Antibody variants against a putative phosphoribosylformimino-5-aminoimidazole carboxamide ribotide isomerase

The target is a putative phosphoribosylformimino-5-aminoimidazole carboxamide ribotide isomerase from Pseudomonadota: MPIPSAIKLHKASKTLELRYGEQSYQLSAEFLRVHSPSAEVQGHGKPILQTGKLNVGLERIEPAGNYALKLCFDDGHDSGLYTWEYLYELATRQDQLWAEYLTQLSAAGQSRDPNESVVRLIL

The starting antibody Fv, with heavy (HC) and light (LC) chains each numbered sequentially, is: VH: EVQLVESGAEVKKPGSSVKVSCKASGYIFRLNAYHWVRQAPGQGLEWMGGIWPLFDQTYYAQKFQGRVTITADESTSTAYMELSSLRSEDTAVYYCARSDGKKPHVLDVWGQGTTVTVSS VL: QSALTQPASVSGSLGQSVTISCTGTSSDIIGKNPVSWYQQHPGKAPNLMIYETNRASGVSNRFSGSKSGNTASLTISGLQAEDEADYYCSSYIRSNVFVFGGGTKLTVL

The predicted pose of the binder on its target:
Amino acid sequence: MPIPSAIKLHKASKTLELRYGEQSYQLSAEFLRVHSPSAEVQGHGKPILQTGKLNVGLERIEPAGNYALKLCFDDGHDSGLYTWEYLYELATRQDQLWAEYLTQLSAAGQSRDPNESVVRLIL
Amino acid sequence: EVQLVESGAEVKKPGSSVKVSCKASGYIFRLNAYHWVRQAPGQGLEWMGGIWPLFDQTYYAQKFQGRVTITADESTSTAYMELSSLRSEDTAVYYCARSDGKKPHVLDVWGQGTTVTVSS
Amino acid sequence: QSALTQPASVSGSLGQSVTISCTGTSSDIIGKNPVSWYQQHPGKAPNLMIYETNRASGVSNRFSGSKSGNTASLTISGLQAEDEADYYCSSYIRSNVFVFGGGTKLTVL
């Protein structure tokens, strides 16, 4: 189970940098937010599609035991604990997971833009 | 078991600097935060600052801001505290101590202390 | 002056109980933050005894911690000669920031 060798929060670019030795990954706050492992997002074993998160940033990161990070987003979401294993999965599969997310949004007629209404998209 | 072993005693002249090391073992170095606490003769404990190597985050007590530098070296599992512009009132025992992600509010492992004497 | 106030000294006889107080100079220091207690024998490093209301590993059940309002208390029951030491409270104000009380010398009579 890989544990990052360094972690850096880039508030201006809204990215979390994860380093694993010589390899570095940049994960956007939006990507992390829509893949939050919290019960609120993961539902009853089927993830609940997160929409309108285009402008979400990371406010801070905190330890959660010796096995995870708590990511605190600037929209107030802070209930997800990202294990070292999950962070590695997100980092190494981010292009694939992001493409899957965009497909889900398109299929549901939903948007990354928080200013678009679900009612408008249904109509 | 986590252990912290500090460098040996130092005798310094006023105006010079001292750099104390704290070698950690028994756990993954970067997953702990390392803190420096000093104690002047006959006085109480005084927190100086700390570092959490995984995040490259340092924190300094206001009193020491500008004179203290806390660093860490993952390759040697060693934290460092450097105090510059030494004065006689900096004569103290300098302890390193650690906290982990389970209990970040707790200093549960302490080094043996490093005596630094500042005299002309 | 420390933001946490402790009595300079307390004393008790063998087998008695003593309580050491730790009061914040402002109302939020103790009431909103975790408090820990450390024991220090002469010439030795401090040793964690209590964190919040929990005893550290290997610490006798004669030691207990409590908190009410802006005051934390360390109680030592059944005093033994080995309990003669300095005792410090600490508060964890925010992530990775600590403050210590001025310390209390416990004398066992």

Every structure and binding outcome here comes from computation rather than measurement.

What happens when the starting design receives HC F55I and LC I93A? HC Phe55 rests against target Ile7, Ile61 and Leu69, while LC Ile93 has no consistent contact. The variant is a poorer predicted binder, so the starting design remains the template, the best design so far on which each variant is built. No reliable binding pose emerges. Isoleucine may fill this hydrophobic patch less well than a broad ring, though the LC replacement could also contribute.

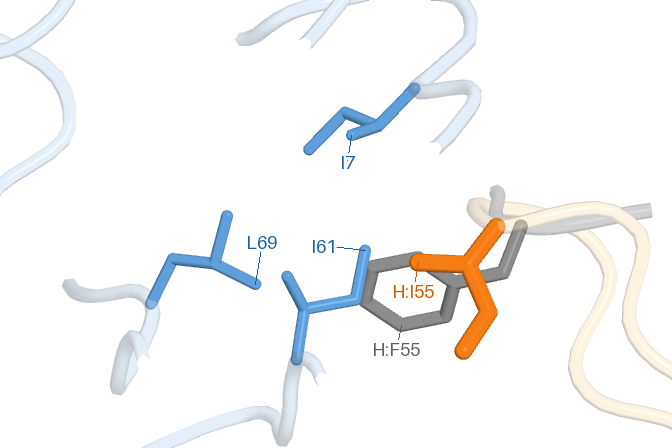
HC F55I is shown with the old side chain in gray, the new one in orange, and target Ile7, Ile61 and Leu69 in blue. These views use one predicted model apiece and draw its polar contacts as dashes; the text counts only contacts that most of the models share.

How does HC L54N fare? HC Leu54 lies among target Pro4, Ala6, Ile7 and Trp84, and its backbone hydrogen-bonds to that of Ile7. The replacement is predicted to be harmful and is dropped. Its contacts are uncertain, but asparagine is close to leucine in size, so the likely problem is a polar amide in nonpolar surroundings.

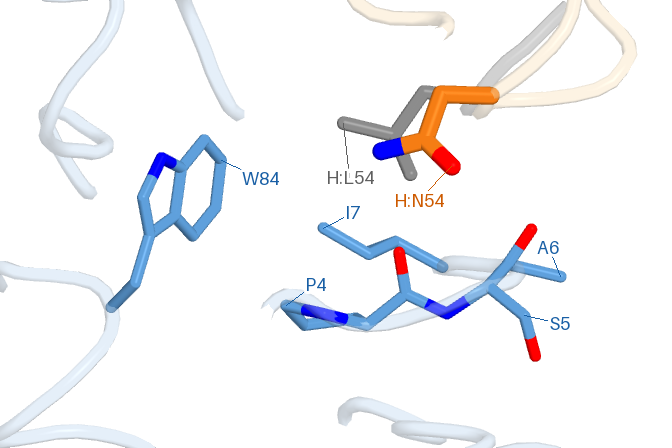
HC L54N is laid onto the earlier design's pose beside target Pro4, Ser5, Ala6, Ile7 and Trp84.

What about HC R30K with HC L54I? HC Arg30 hydrogen-bonds to the backbone of target Ile3 and Pro4 and touches Pro4 and Ser5, while HC Leu54 sits by target Ile7 and Trp84. This variant is predicted to bind more weakly, and the template stands. With no dependable pose, either replacement could be responsible: lysine keeps the charge but lacks arginine's spread of hydrogen-bond donors, and isoleucine branches closer to the backbone than leucine.

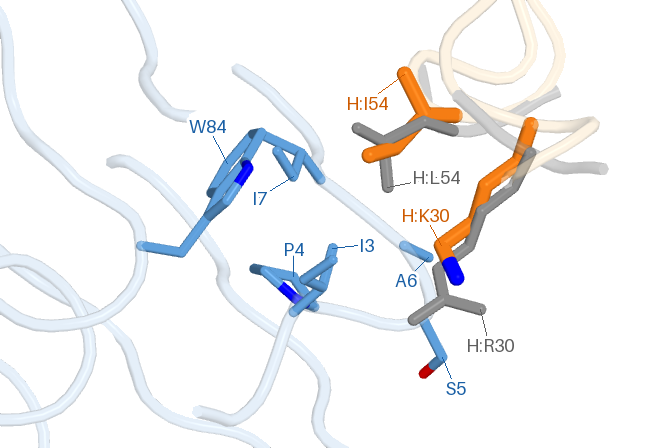
HC R30K and L54I appear with target Ile3 through Ile7 and Trp84.

What does HC L31V do? HC Leu31 leans on target Ile3 and Trp84. The variant is expected to be a weaker binder and is set aside. Its placement is unclear, but valine is one carbon shorter and may not reach both hydrophobic partners.

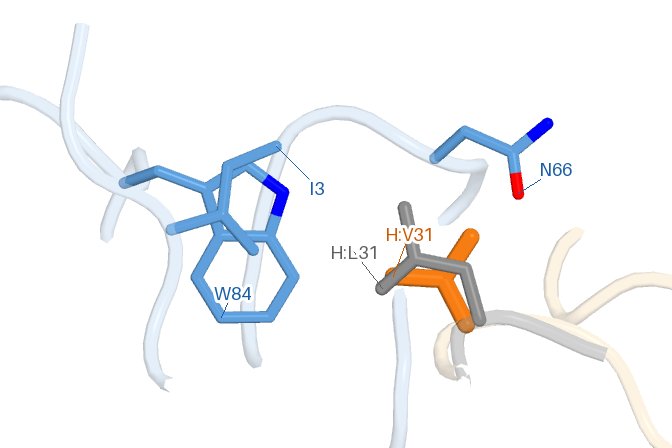
HC L31V is drawn with target Ile3, Asn66 and Trp84.

How does the charge reversal HC K102D compare? HC Lys102 lies against Gly65 in a target loop. The variant is a better predicted binder and becomes the template. HC Asp102 only grazes target Gly65 and Asn66, and HC Tyr27 loses its packing against Asn66. These contacts do not explain the gain, although a shorter or negative side chain may suit the site better.

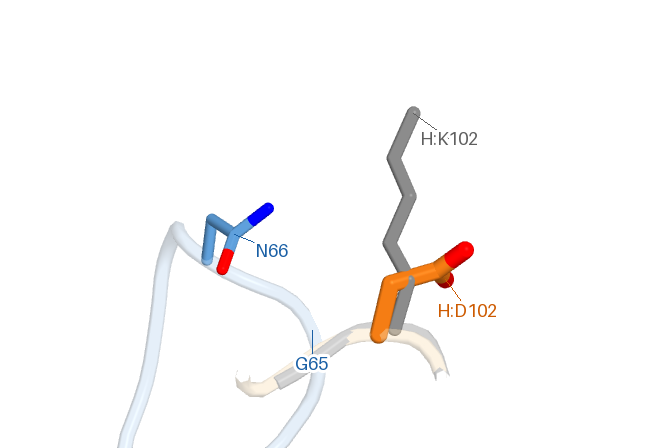
HC K102D is shown beside target Gly65 and Asn66.

What follows from pairing HC W52Y with LC S95R? HC Trp52 rests on target Pro63, and LC Ser95 has no regular partner. The pair is predicted to be advantageous, and both replacements enter the template. HC Tyr52 keeps the proline contact, and HC Tyr27 again packs against target Asn66. LC Arg95 lies against target Glu62 and forms a salt bridge with it, though it also nears the like charge of target Arg60. The salt bridge is a plausible source of the gain, but the variant does not isolate it.

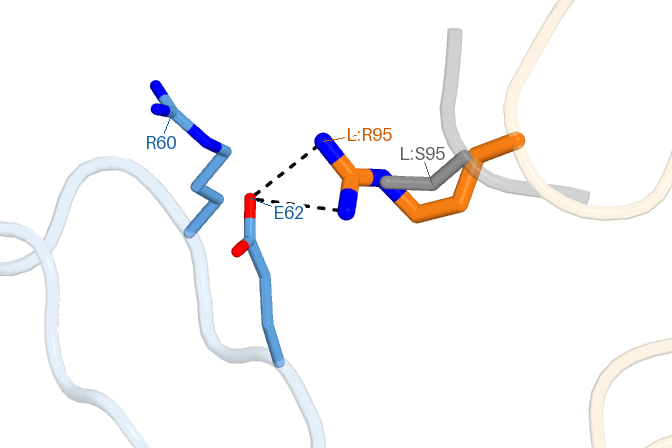
LC S95R appears with target Arg60 and Glu62.

What is the effect of HC Y27T with HC R30M? HC Tyr27 touches and hydrogen-bonds to target Asn66, while HC Arg30 bonds to the backbone of target Ile3 and Pro4 and contacts Ser5. The variant is predicted to bind far more weakly and is not kept. No trustworthy pose is found. Methionine's side chain cannot donate arginine's hydrogen bonds, a likely cost, though this variant cannot separate that from the loss of the tyrosine.

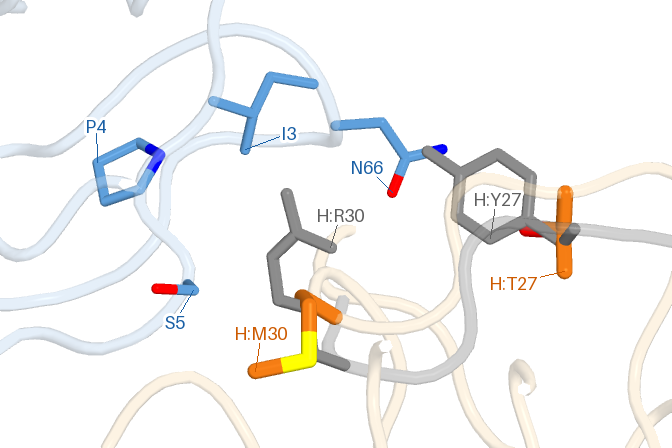
HC Y27T and R30M are drawn with target Ile3, Pro4, Ser5 and Asn66.

How do HC G101Y and HC D102Y fare together? The backbone of HC Gly101 hydrogen-bonds to the backbone of target Gly65 and to Asn66, and HC Asp102 brushes the same two residues. The pair is predicted to be very damaging, so the template is unchanged. The new contacts are unresolved. Two bulky rings may crowd the closely meeting loops, or the HC loop may need glycine's flexibility.

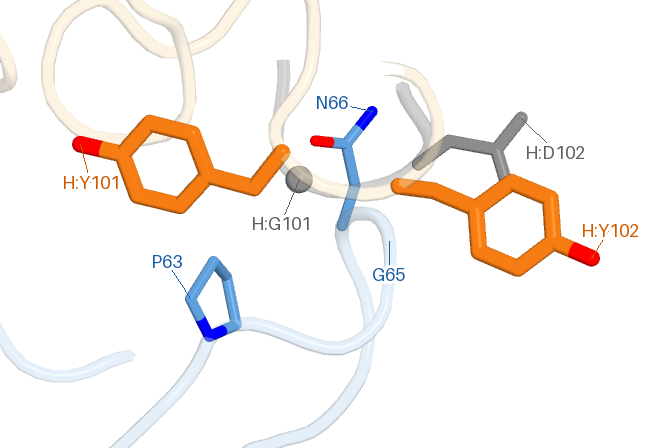
HC G101Y and D102Y are shown with target Pro63, Gly65 and Asn66.

What happens with HC Y52L and LC R95S? HC Tyr52 contacts target Pro63, and LC Arg95 pairs with target Glu62 near Arg60. The variant is a much poorer predicted binder and is discarded. It cannot be placed reliably. Serine cannot make the salt bridge, and leucine may fit poorly beside the proline, so both could contribute.

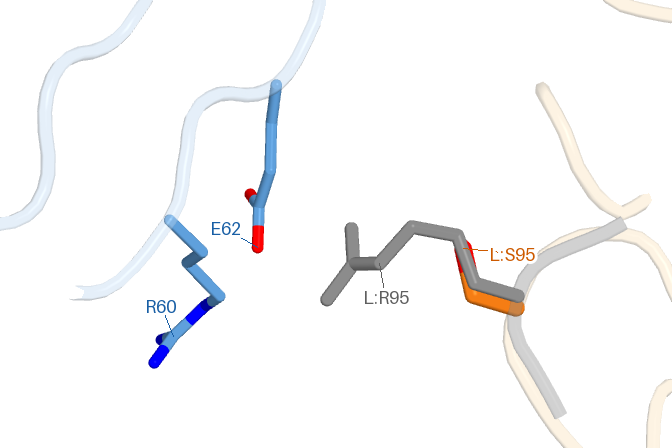
LC R95S appears beside target Arg60 and Glu62.

What comes of HC D102G with HC H105N? HC Asp102 lightly touches target Gly65 and Asn66, while HC His105 makes no lasting contact. The replacements are predicted to be tolerated, with about the same result as the template, which stays. HC Gly102 keeps the faint contacts, HC Asn105 finds no partner, and HC Arg30 adds packing against target Ile3. This suggests that the earlier gain at HC position 102 owes more to removing lysine than to adding aspartate.

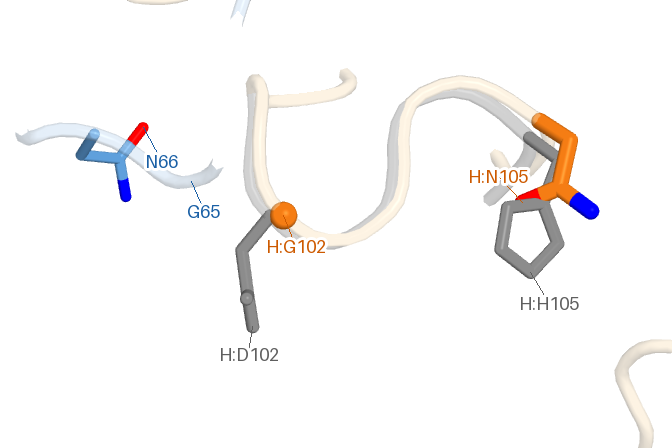
HC D102G and H105N are drawn with target Gly65 and Asn66.

How does HC R30P compare? HC Arg30 holds the backbone of target Ile3 and Pro4 by hydrogen bonds and lies against Ser5. The variant is expected to be a far weaker binder, and arginine stays. The pose is uncertain, but proline cannot donate hydrogen bonds and may also distort the loop that carries HC Leu31.

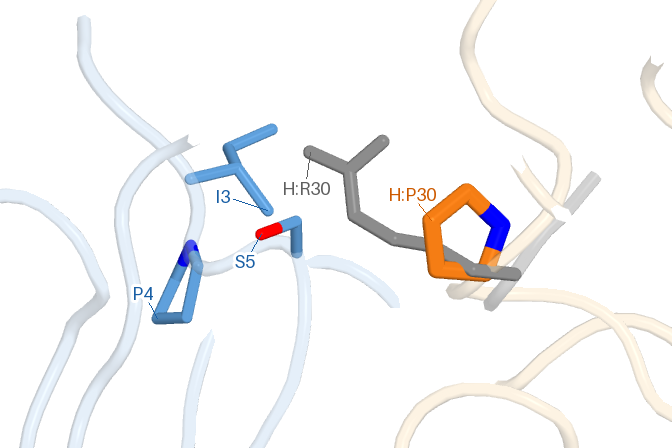
HC R30P is shown with target Ile3, Pro4 and Ser5.

What results from HC Y27T with HC Y52E? HC Tyr27 packs against and hydrogen-bonds to target Asn66, and HC Tyr52 rests on target Pro63. The variant is predicted to bind much more tightly and becomes the template. HC Thr27 has no consistent contact, and HC Glu52 only skims the proline. Elsewhere, HC Arg30 gains packing against target Ile3 and HC Leu31 regains it against target Trp84, while LC Arg95 ceases to pack against target Glu62. Removing the rings may let the antibody settle differently, but the contacts do not fully explain so large a gain, and neither replacement can be credited alone. Since HC Y27T is acceptable here, HC R30M looks the likelier cause of their earlier joint loss.

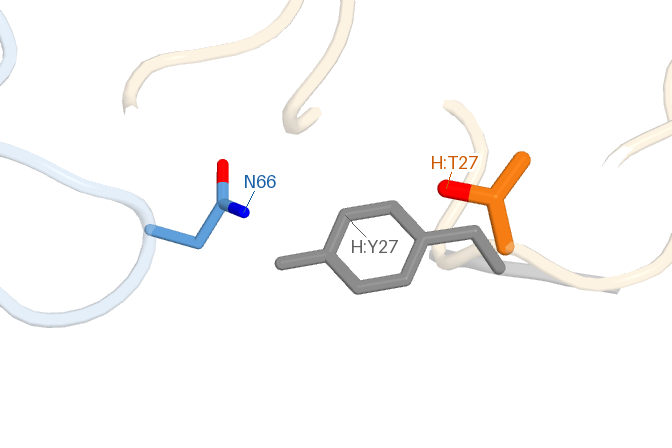
HC Y27T appears with target Asn66.

What about HC E52L with LC V97I? HC Glu52 makes slight contact with target Pro63, and LC Val97 has no regular partner. The pair is predicted to be very harmful and is not carried forward. No clear pose emerges. Both variants with leucine at HC position 52 fare badly, hinting that it suits the site poorly, but each includes a second replacement.

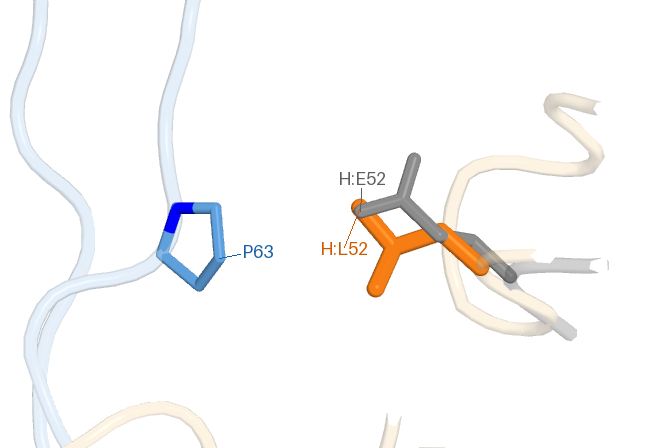
HC E52L is drawn beside target Pro63.

What does LC R95L do? In this template, LC Arg95 hydrogen-bonds to the backbone of target Ile61. The variant is a poorer predicted binder, so arginine is retained. LC Leu95 makes no stable contact, probably because its shorter, nonpolar side chain cannot supply that bond.

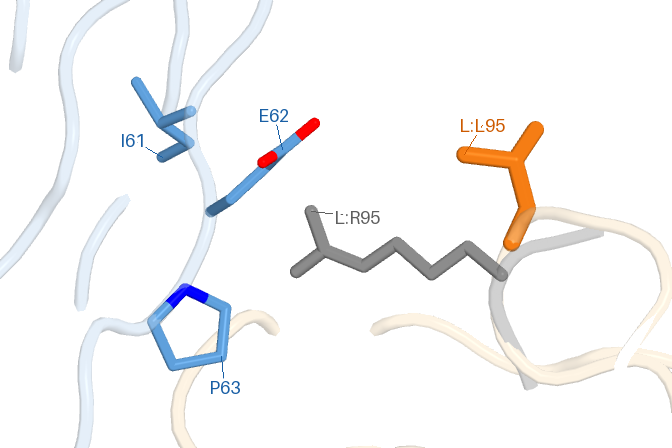
LC R95L is shown with target Ile61, Glu62 and Pro63.

The best design overall carries HC Y27T, W52E and K102D with LC S95R, and is expected to be a far stronger binder than the start: VH: EVQLVESGAEVKKPGSSVKVSCKASGTIFRLNAYHWVRQAPGQGLEWMGGIEPLFDQTYYAQKFQGRVTITADESTSTAYMELSSLRSEDTAVYYCARSDGDKPHVLDVWGQGTTVTVSS VL: QSALTQPASVSGSLGQSVTISCTGTSSDIIGKNPVSWYQQHPGKAPNLMIYETNRASGVSNRFSGSKSGNTASLTISGLQAEDEADYYCSSYIRRNVFVFGGGTKLTVL

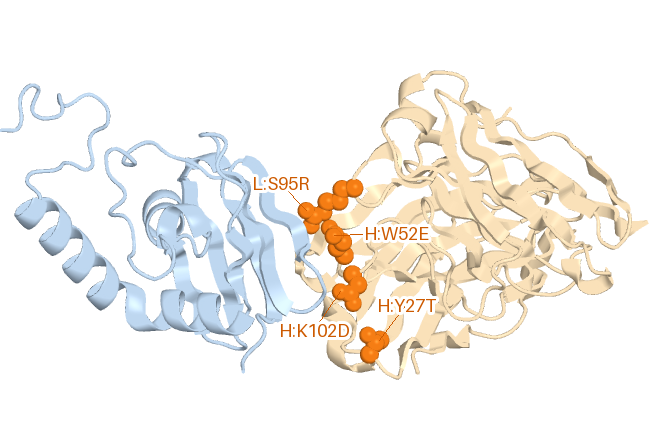
The whole final complex shows the target in pale blue and the binder in pale orange, with side chains that differ from the start as orange spheres.

The predictions favor a hydrophobic center of closely fitting side chains: HC Leu31 against target Ile3 and Trp84, HC Leu54 against target Ala6, Ile7 and Trp84, and the ring of HC Phe55 among target Ile7, Ile61, Pro63 and Leu69. Around it they favor hydrogen bonds to the target's backbone, with HC Arg30 reaching Ile3 and Pro4, LC Arg95 reaching Ile61, and the backbones of HC Leu54 and Gly101 meeting Ile7 and Gly65, respectively. HC Asp100, Gly101 and Asp102 all hydrogen-bond to target Asn66, although glycine also appears acceptable at HC position 102. Threonine and glutamate are preferred as a pair over tyrosines at HC positions 27 and 52, despite making fewer contacts.

Single replacements argue against proline at HC 30, the shorter valine at HC 31, polar asparagine at HC 54, lysine at HC 102 and leucine at LC 95. Paired replacements add less certain warnings against other substitutes for HC Arg30, losing the ring at HC 55, leucine at HC 52 and bulky rings at HC 101 and 102.